# Fitting a nanobody to an acidic site on a NifX-family protein

How does a binder grip a surface where carboxylates sit among hydrophobic side chains and exposed backbone? Covering the hydrophobic groups is favorable, but polar groups stripped of water need new partners. That is the problem posed by this site on a predicted Fe-Mo cluster-binding protein of the NifX family, from Clostridium. All structures and outcomes here are computed rather than measured, and may be mistaken.

Target sequence: MSYRIAVGSGDGVFVDQHFATALQFLIYEVNGEEYDFIESRSNRIDCECSEYHKNKFSPLTEKINDCRAVLVGRIGPGAQNALKEQGIDSYDIQESIDVALEKLIDYYNKTDSKLKI

Starting nanobody (VHH): QVQLQESGGGLVQPGGSLRLSCAASGFTVRNATLYWVRQAPEKGLEWVSTILGGDSLTYYADSVKGRFTVSRDNAKNTLYLQMNSLKPEDAAQYYCAKMRGSIRDDPDKYRGQGTQVTVSS

Numbering runs sequentially along each chain, without an antibody numbering scheme. The binder's CDR1, CDR2 and framework meet the target's G10 to V13 loop and nearby strands, while CDR3 lies against a strand and an acidic helix. Every edit is made in the binder, on the best design so far. This is called the current lead, and at first it is the starting nanobody.

## 1. G53D/R100P

Binder G53, in CDR2, grazes target F37, and R100, in CDR3, forms salt bridges with target D98 and E102. G53D/R100P probably binds far more loosely than the current lead, and the model cannot place it reliably. Proline removes the charge and constrains the backbone, while aspartate may crowd the target's phenylalanine, so either could be responsible.

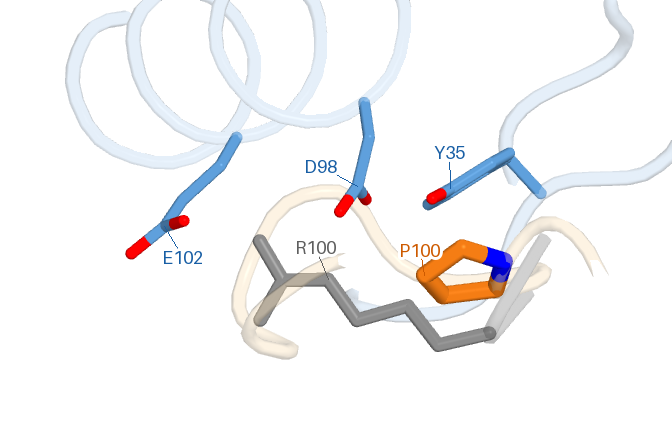
R100P laid onto the earlier pose, with the old side chain gray, the new one orange and target Y35, D98 and E102 blue. Only one of the repeated predictions is pictured each time, with dashes for its possible hydrogen bonds; the description keeps to bonds found in a majority of the models.

## 2. I103W/P107Y

In CDR3, I103 makes a backbone hydrogen bond with target E33 and nestles among target E33, Y35, E102, I105 and D106. Binder P107 brushes target D98. The binder bearing I103W/P107Y is predicted to fall far short of the current lead, with no dependable pose. The large rings may not fit, though their effects cannot be separated.

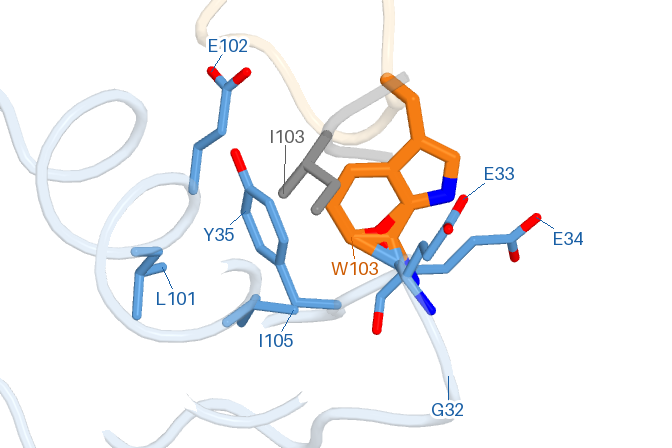
I103W beside target E33, Y35, E102 and I105.

## 3. T50S

In CDR2, T50 hydrogen-bonds to the backbone of target D11 and rests against target G12. Set against the current lead, T50S is modelled as an equivalent binder and is not kept. Serine retains the hydrogen bond without the packing, suggesting that threonine's methyl group adds little.

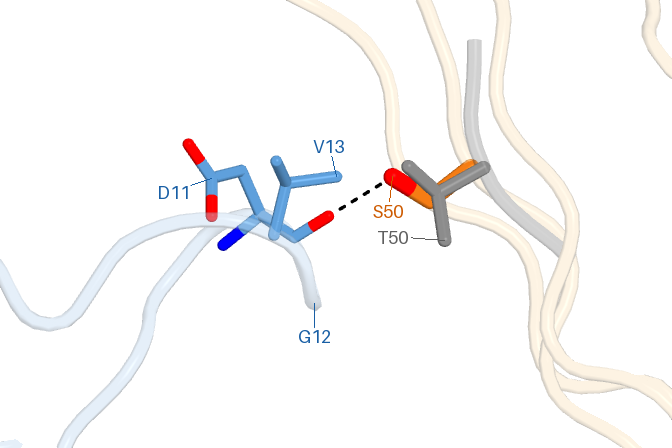
T50S beside target D11, G12 and V13.

## 4. R100Q

This edit changes only the arginine that pairs with D98 and E102 on the target's helix. The R100Q variant is expected to lose much of the current lead's affinity, and its placement is uncertain. Glutamine is polar but shorter and neutral, so arginine's charge and reach probably matter here.

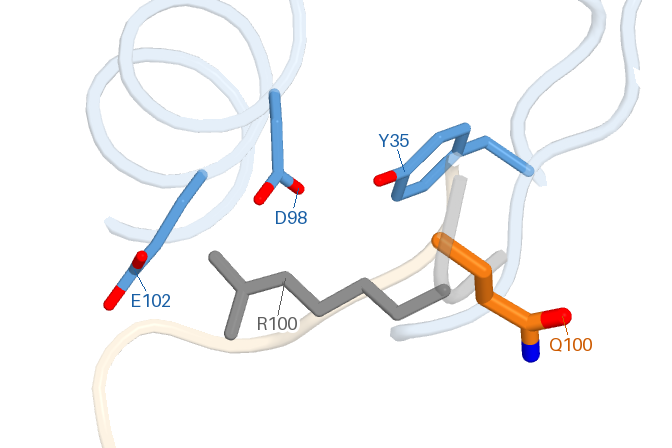
R100Q laid onto the earlier pose, near target Y35, D98 and E102.

## 5. I103S/D105S

Binder I103 sits between the target's strand and helix, whereas its CDR3 neighbor D105 has no lasting target contact. With I103S/D105S, predicted binding comes out far weaker than for the current lead. No reliable pose emerges. Lost hydrophobic packing is a plausible cause, but the aspartate could also help shape the loop.

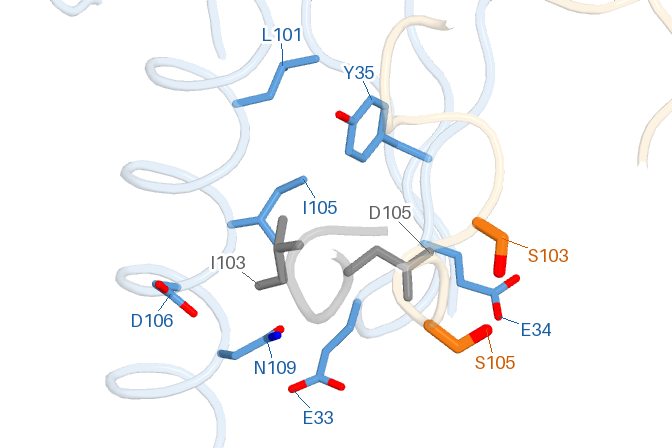
I103S/D105S laid onto the earlier pose, near target E33, Y35, I105 and D106.

## 6. D55G

In CDR2, D55 lightly touches target F37 and S40. In predicted binding, D55G is probably indistinguishable from the current lead, which stays. Glycine makes no steady contact, and binder T50 loses its hydrogen bond to target D11. Neither that bond nor the aspartate appears essential.

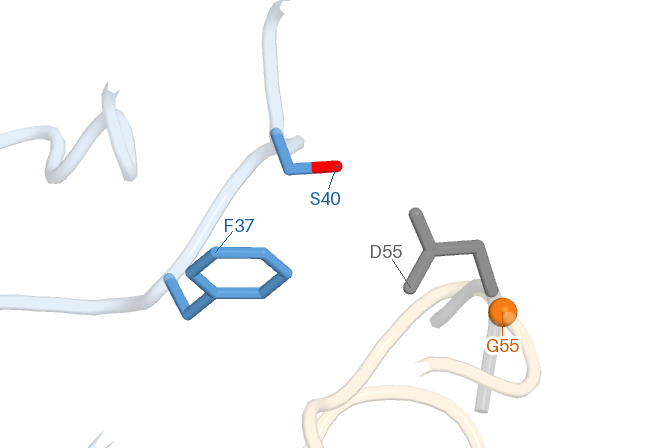
D55G beside target F37 and S40.

## 7. Y35W/R104Y

The binder's own Y35, in CDR1, leans on target V13, and R104, in CDR3, forms a salt bridge with target E33. The binder bearing Y35W/R104Y greatly underperforms the current lead in the predictions and cannot be positioned with confidence. Crowding by tryptophan, the loss of the charge pair, or both could explain this.

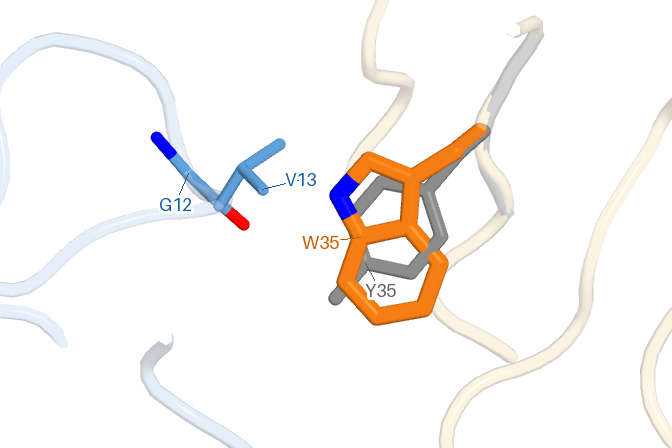
Binder Y35W laid onto the earlier pose, near target G12 and V13.

## 8. Y35N/I103L

Binder Y35 covers target V13, and binder I103 lies against target Y35 and I105, among others. Compared with the current lead, Y35N/I103L is computed to be a far weaker binder, with no trustworthy pose. Asparagine gives up the aromatic surface and leucine branches differently from isoleucine, but this pair cannot show whether leucine alone is tolerated.

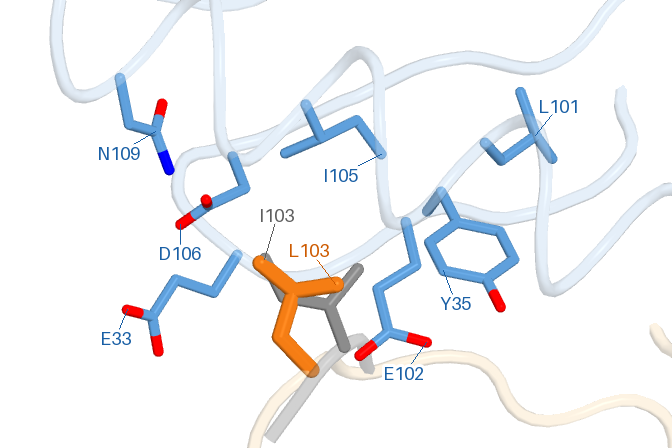
I103L among target E33, Y35, E102, I105 and D106.

## 9. T33K/I103H

In CDR1, T33 skims target G12 and F37, while binder I103 packs between strand and helix. The T33K/I103H variant is expected to lose a great deal of affinity relative to the current lead. Its contacts are unresolved. Lysine may be too long for its position, and histidine may be too flat and polar to replace isoleucine.

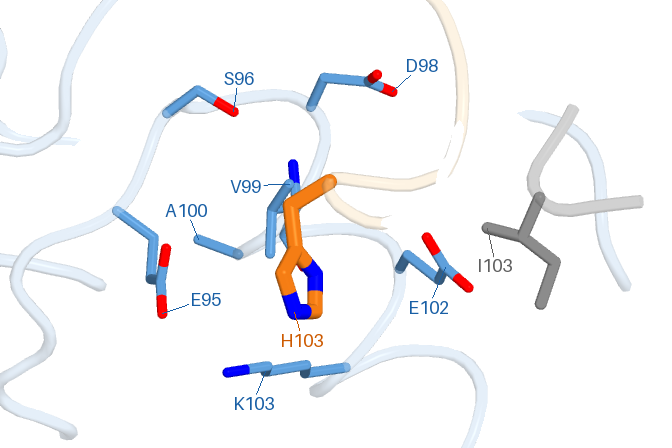
I103H laid onto the earlier pose, with target D98, V99, E102 and K103.

## 10. G101N

In CDR3, G101 pairs backbone to backbone with target Y35. With G101N, predicted binding comes out far stronger than for the current lead, and this design takes its place. The backbone bond persists, binder M99 gains contact with target D98, and binder I103 loses contact with target D106. These small shifts do not explain so large a gain. One possibility is that asparagine, being less flexible than glycine, holds the loop nearer its bound shape.

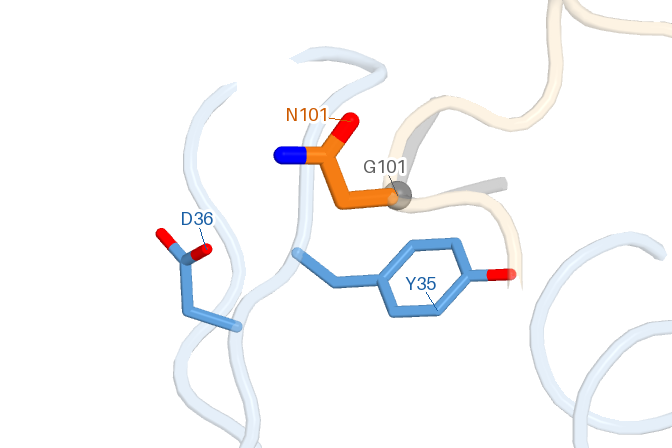
G101N beside target Y35 and D36.

## 11. S56G

In CDR2, S56 makes no sustained contact with the target. S56G is predicted to bind about as tightly as the current lead and is not carried forward. Glycine makes no steady contact either, as suits a position outside the interface.

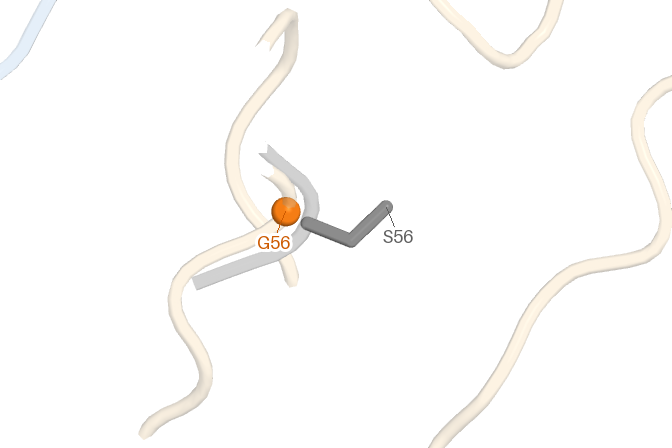
S56G, with no target residue close enough to draw.

## 12. R100D

In the current lead, R100 hydrogen-bonds to target Y35 and the backbone of target D98, and forms salt bridges with target D98 and E102. The binder bearing R100D is predicted to underperform that lead. Its backbone hydrogen-bonds to target Y35 and D98, but the salt bridges vanish, its carboxylate approaches target E102, and packing shifts elsewhere. As with R100Q, losing the positive charge is the likely cost. The smaller drop does not rank aspartate above glutamine, because the two edits are made on different leads.

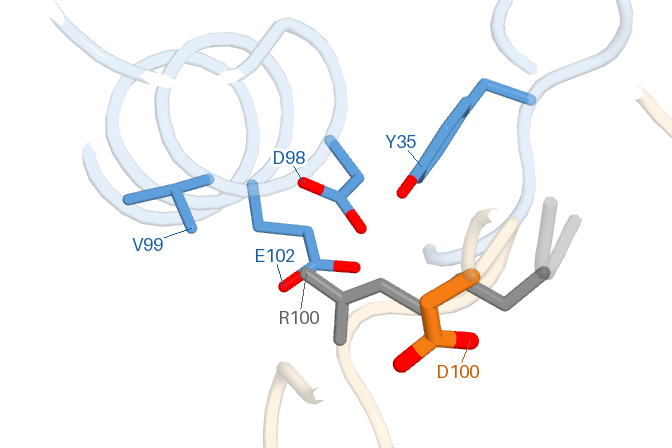
R100D beside target Y35, D98, V99 and E102.

## 13. N101G/P107D

Binder N101 pairs with the backbone of target Y35, and binder P107 just reaches target D98. Set against the current lead, N101G/P107D is modelled as a much weaker binder. Glycine keeps the backbone bond, while aspartate finds no steady partner. Binder R100 gains salt bridges with target E34 and D36, but contacts with target D11, Y28 and F37 are lost elsewhere. Undoing G101N could account for the drop, although an added acid near an acidic helix may contribute.

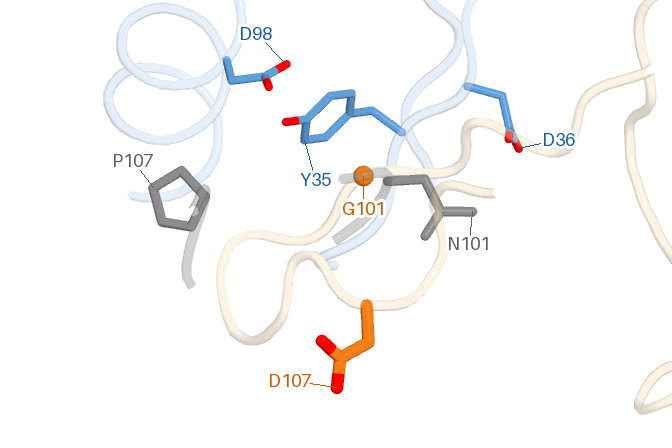
N101G/P107D with target Y35, D36 and D98.

## 14. L57H/Y59N

In CDR2, L57 grazes target S40, while Y59 lies across target G10, D11 and G12 and hydrogen-bonds to target Q24. The L57H/Y59N variant is expected to have far less affinity than the current lead. Histidine bonds to the backbone of target G10 and binder D55 to target S40, but asparagine touches only target D11. The new hydrogen bonds may not repay the loss of the tyrosine ring, though neither edit is tested alone.

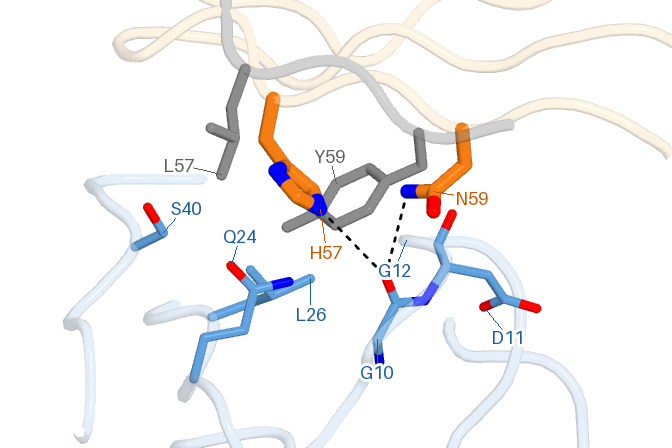
L57H/Y59N near target G10, D11, G12, Q24 and S40.

## 15. I103K

Binder I103 holds the backbone of target E33 and packs against target E33, Y35, E102 and I105. With I103K, computed binding comes out weaker than for the current lead. Lysine gains a salt bridge with target D106, but of the old contacts it keeps only the packing against target E102. A new charge pair apparently cannot replace a close hydrophobic fit and a backbone bond, even on an acidic surface.

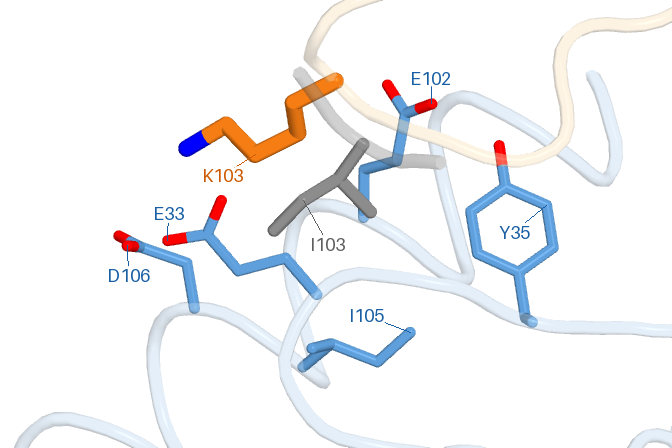
I103K among target E33, Y35, E102, I105 and D106.

## 16. D55E/M99Q

Binder D55 has no steady contact in the current lead, while M99, in CDR3, rests against target Y28, Y35, I97 and D98. D55E/M99Q is predicted to bind more tightly and becomes the current lead, with G101N retained. Glutamate still has no lasting partner. Glutamine packs against target Y28 and hydrogen-bonds to target Y28 and D98, while binder R100 loses its salt bridge to the latter. Satisfying these polar groups may explain the gain, but the credit belongs to the pair of edits.

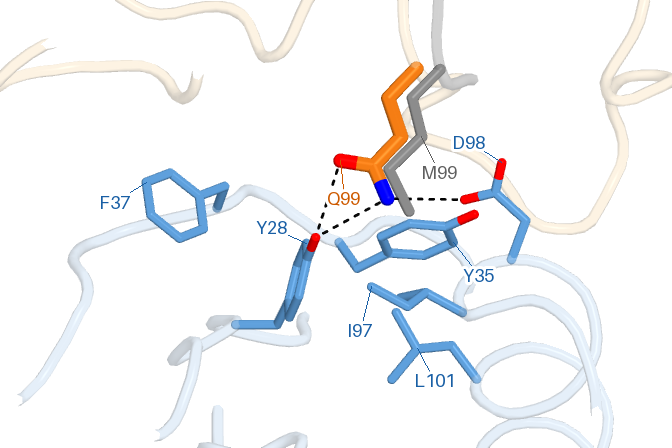
M99Q among target Y28, Y35, I97 and D98.

## 17. N101G/I103A

Binder N101 and I103 make backbone bonds with target Y35 and E33 respectively, and the isoleucine packs against both strand and helix. The binder bearing N101G/I103A is predicted to underperform the current lead by a wide margin. The backbone bonds survive, but alanine packs only against target E102 and I105. A more flexible loop and a smaller side chain may both contribute.

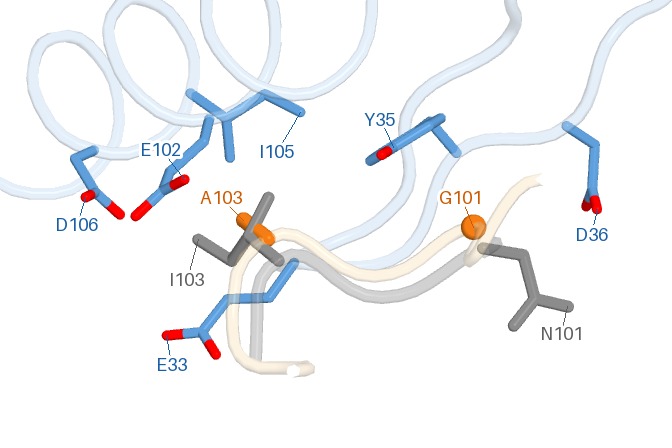
N101G/I103A near target E33, Y35, E102 and I105.

## 18. Y59H

Binder Y59 covers target G10 to G12 and hydrogen-bonds to target Q24. Set against the current lead, Y59H is modelled as a weaker binder and is not kept. Histidine bonds to the backbone of target G10, but packs only against target D11 and loses the bond to target Q24. Tyrosine's larger ring and distant hydroxyl seem to suit this loop better, in keeping with design 14.

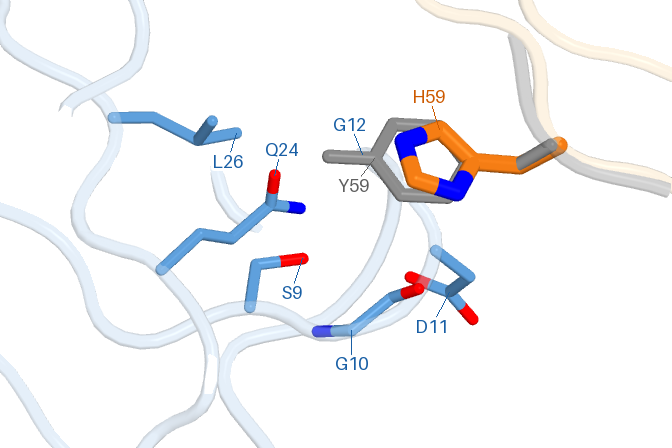
Y59H beside target G10, D11, G12 and Q24.

## What this target wants from a binder

The best overall is design 16, which carries D55E/M99Q/G101N. Its interface is modelled with confidence, and it is predicted to bind far better than the start.

Final sequence: QVQLQESGGGLVQPGGSLRLSCAASGFTVRNATLYWVRQAPEKGLEWVSTILGGESLTYYADSVKGRFTVSRDNAKNTLYLQMNSLKPEDAAQYYCAKQRNSIRDDPDKYRGQGTQVTVSS

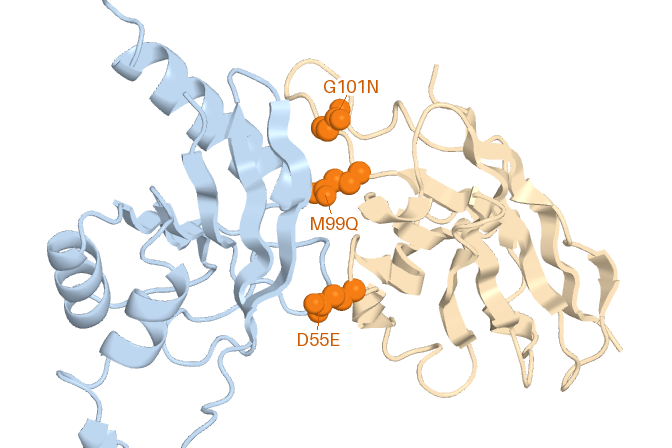
The final complex, with the target pale blue, the binder pale orange and side chains that differ from the start as orange spheres.

The predictions favor a CDR3 that pairs with the target's backbone at E33 and Y35 while matching the side chains around it. In the binder, that means asparagine rather than glycine at 101, arginine at 100 facing the acidic helix, and a branched hydrophobic isoleucine at 103. A hydrogen-bonding glutamine at 99 and a salt-bridging arginine at 104 also fit, although their evidence comes only from paired edits.

At the target's G10 to V13 loop, the predictions favor tyrosine at binder position 59 and accept either threonine or serine at 50. Binder Y35 and W47 cover target V13, and binder L52 covers target L26 and F37, though none is tested alone. Binder positions 55 and 56 appear tolerant.

The predictions argue against removing the positive charge at binder position 100, placing lysine at 103, or shrinking the ring at 59. An added salt bridge or hydrogen bond does not by itself mark a better design, and it has to be weighed against the packing and backbone pairing it displaces.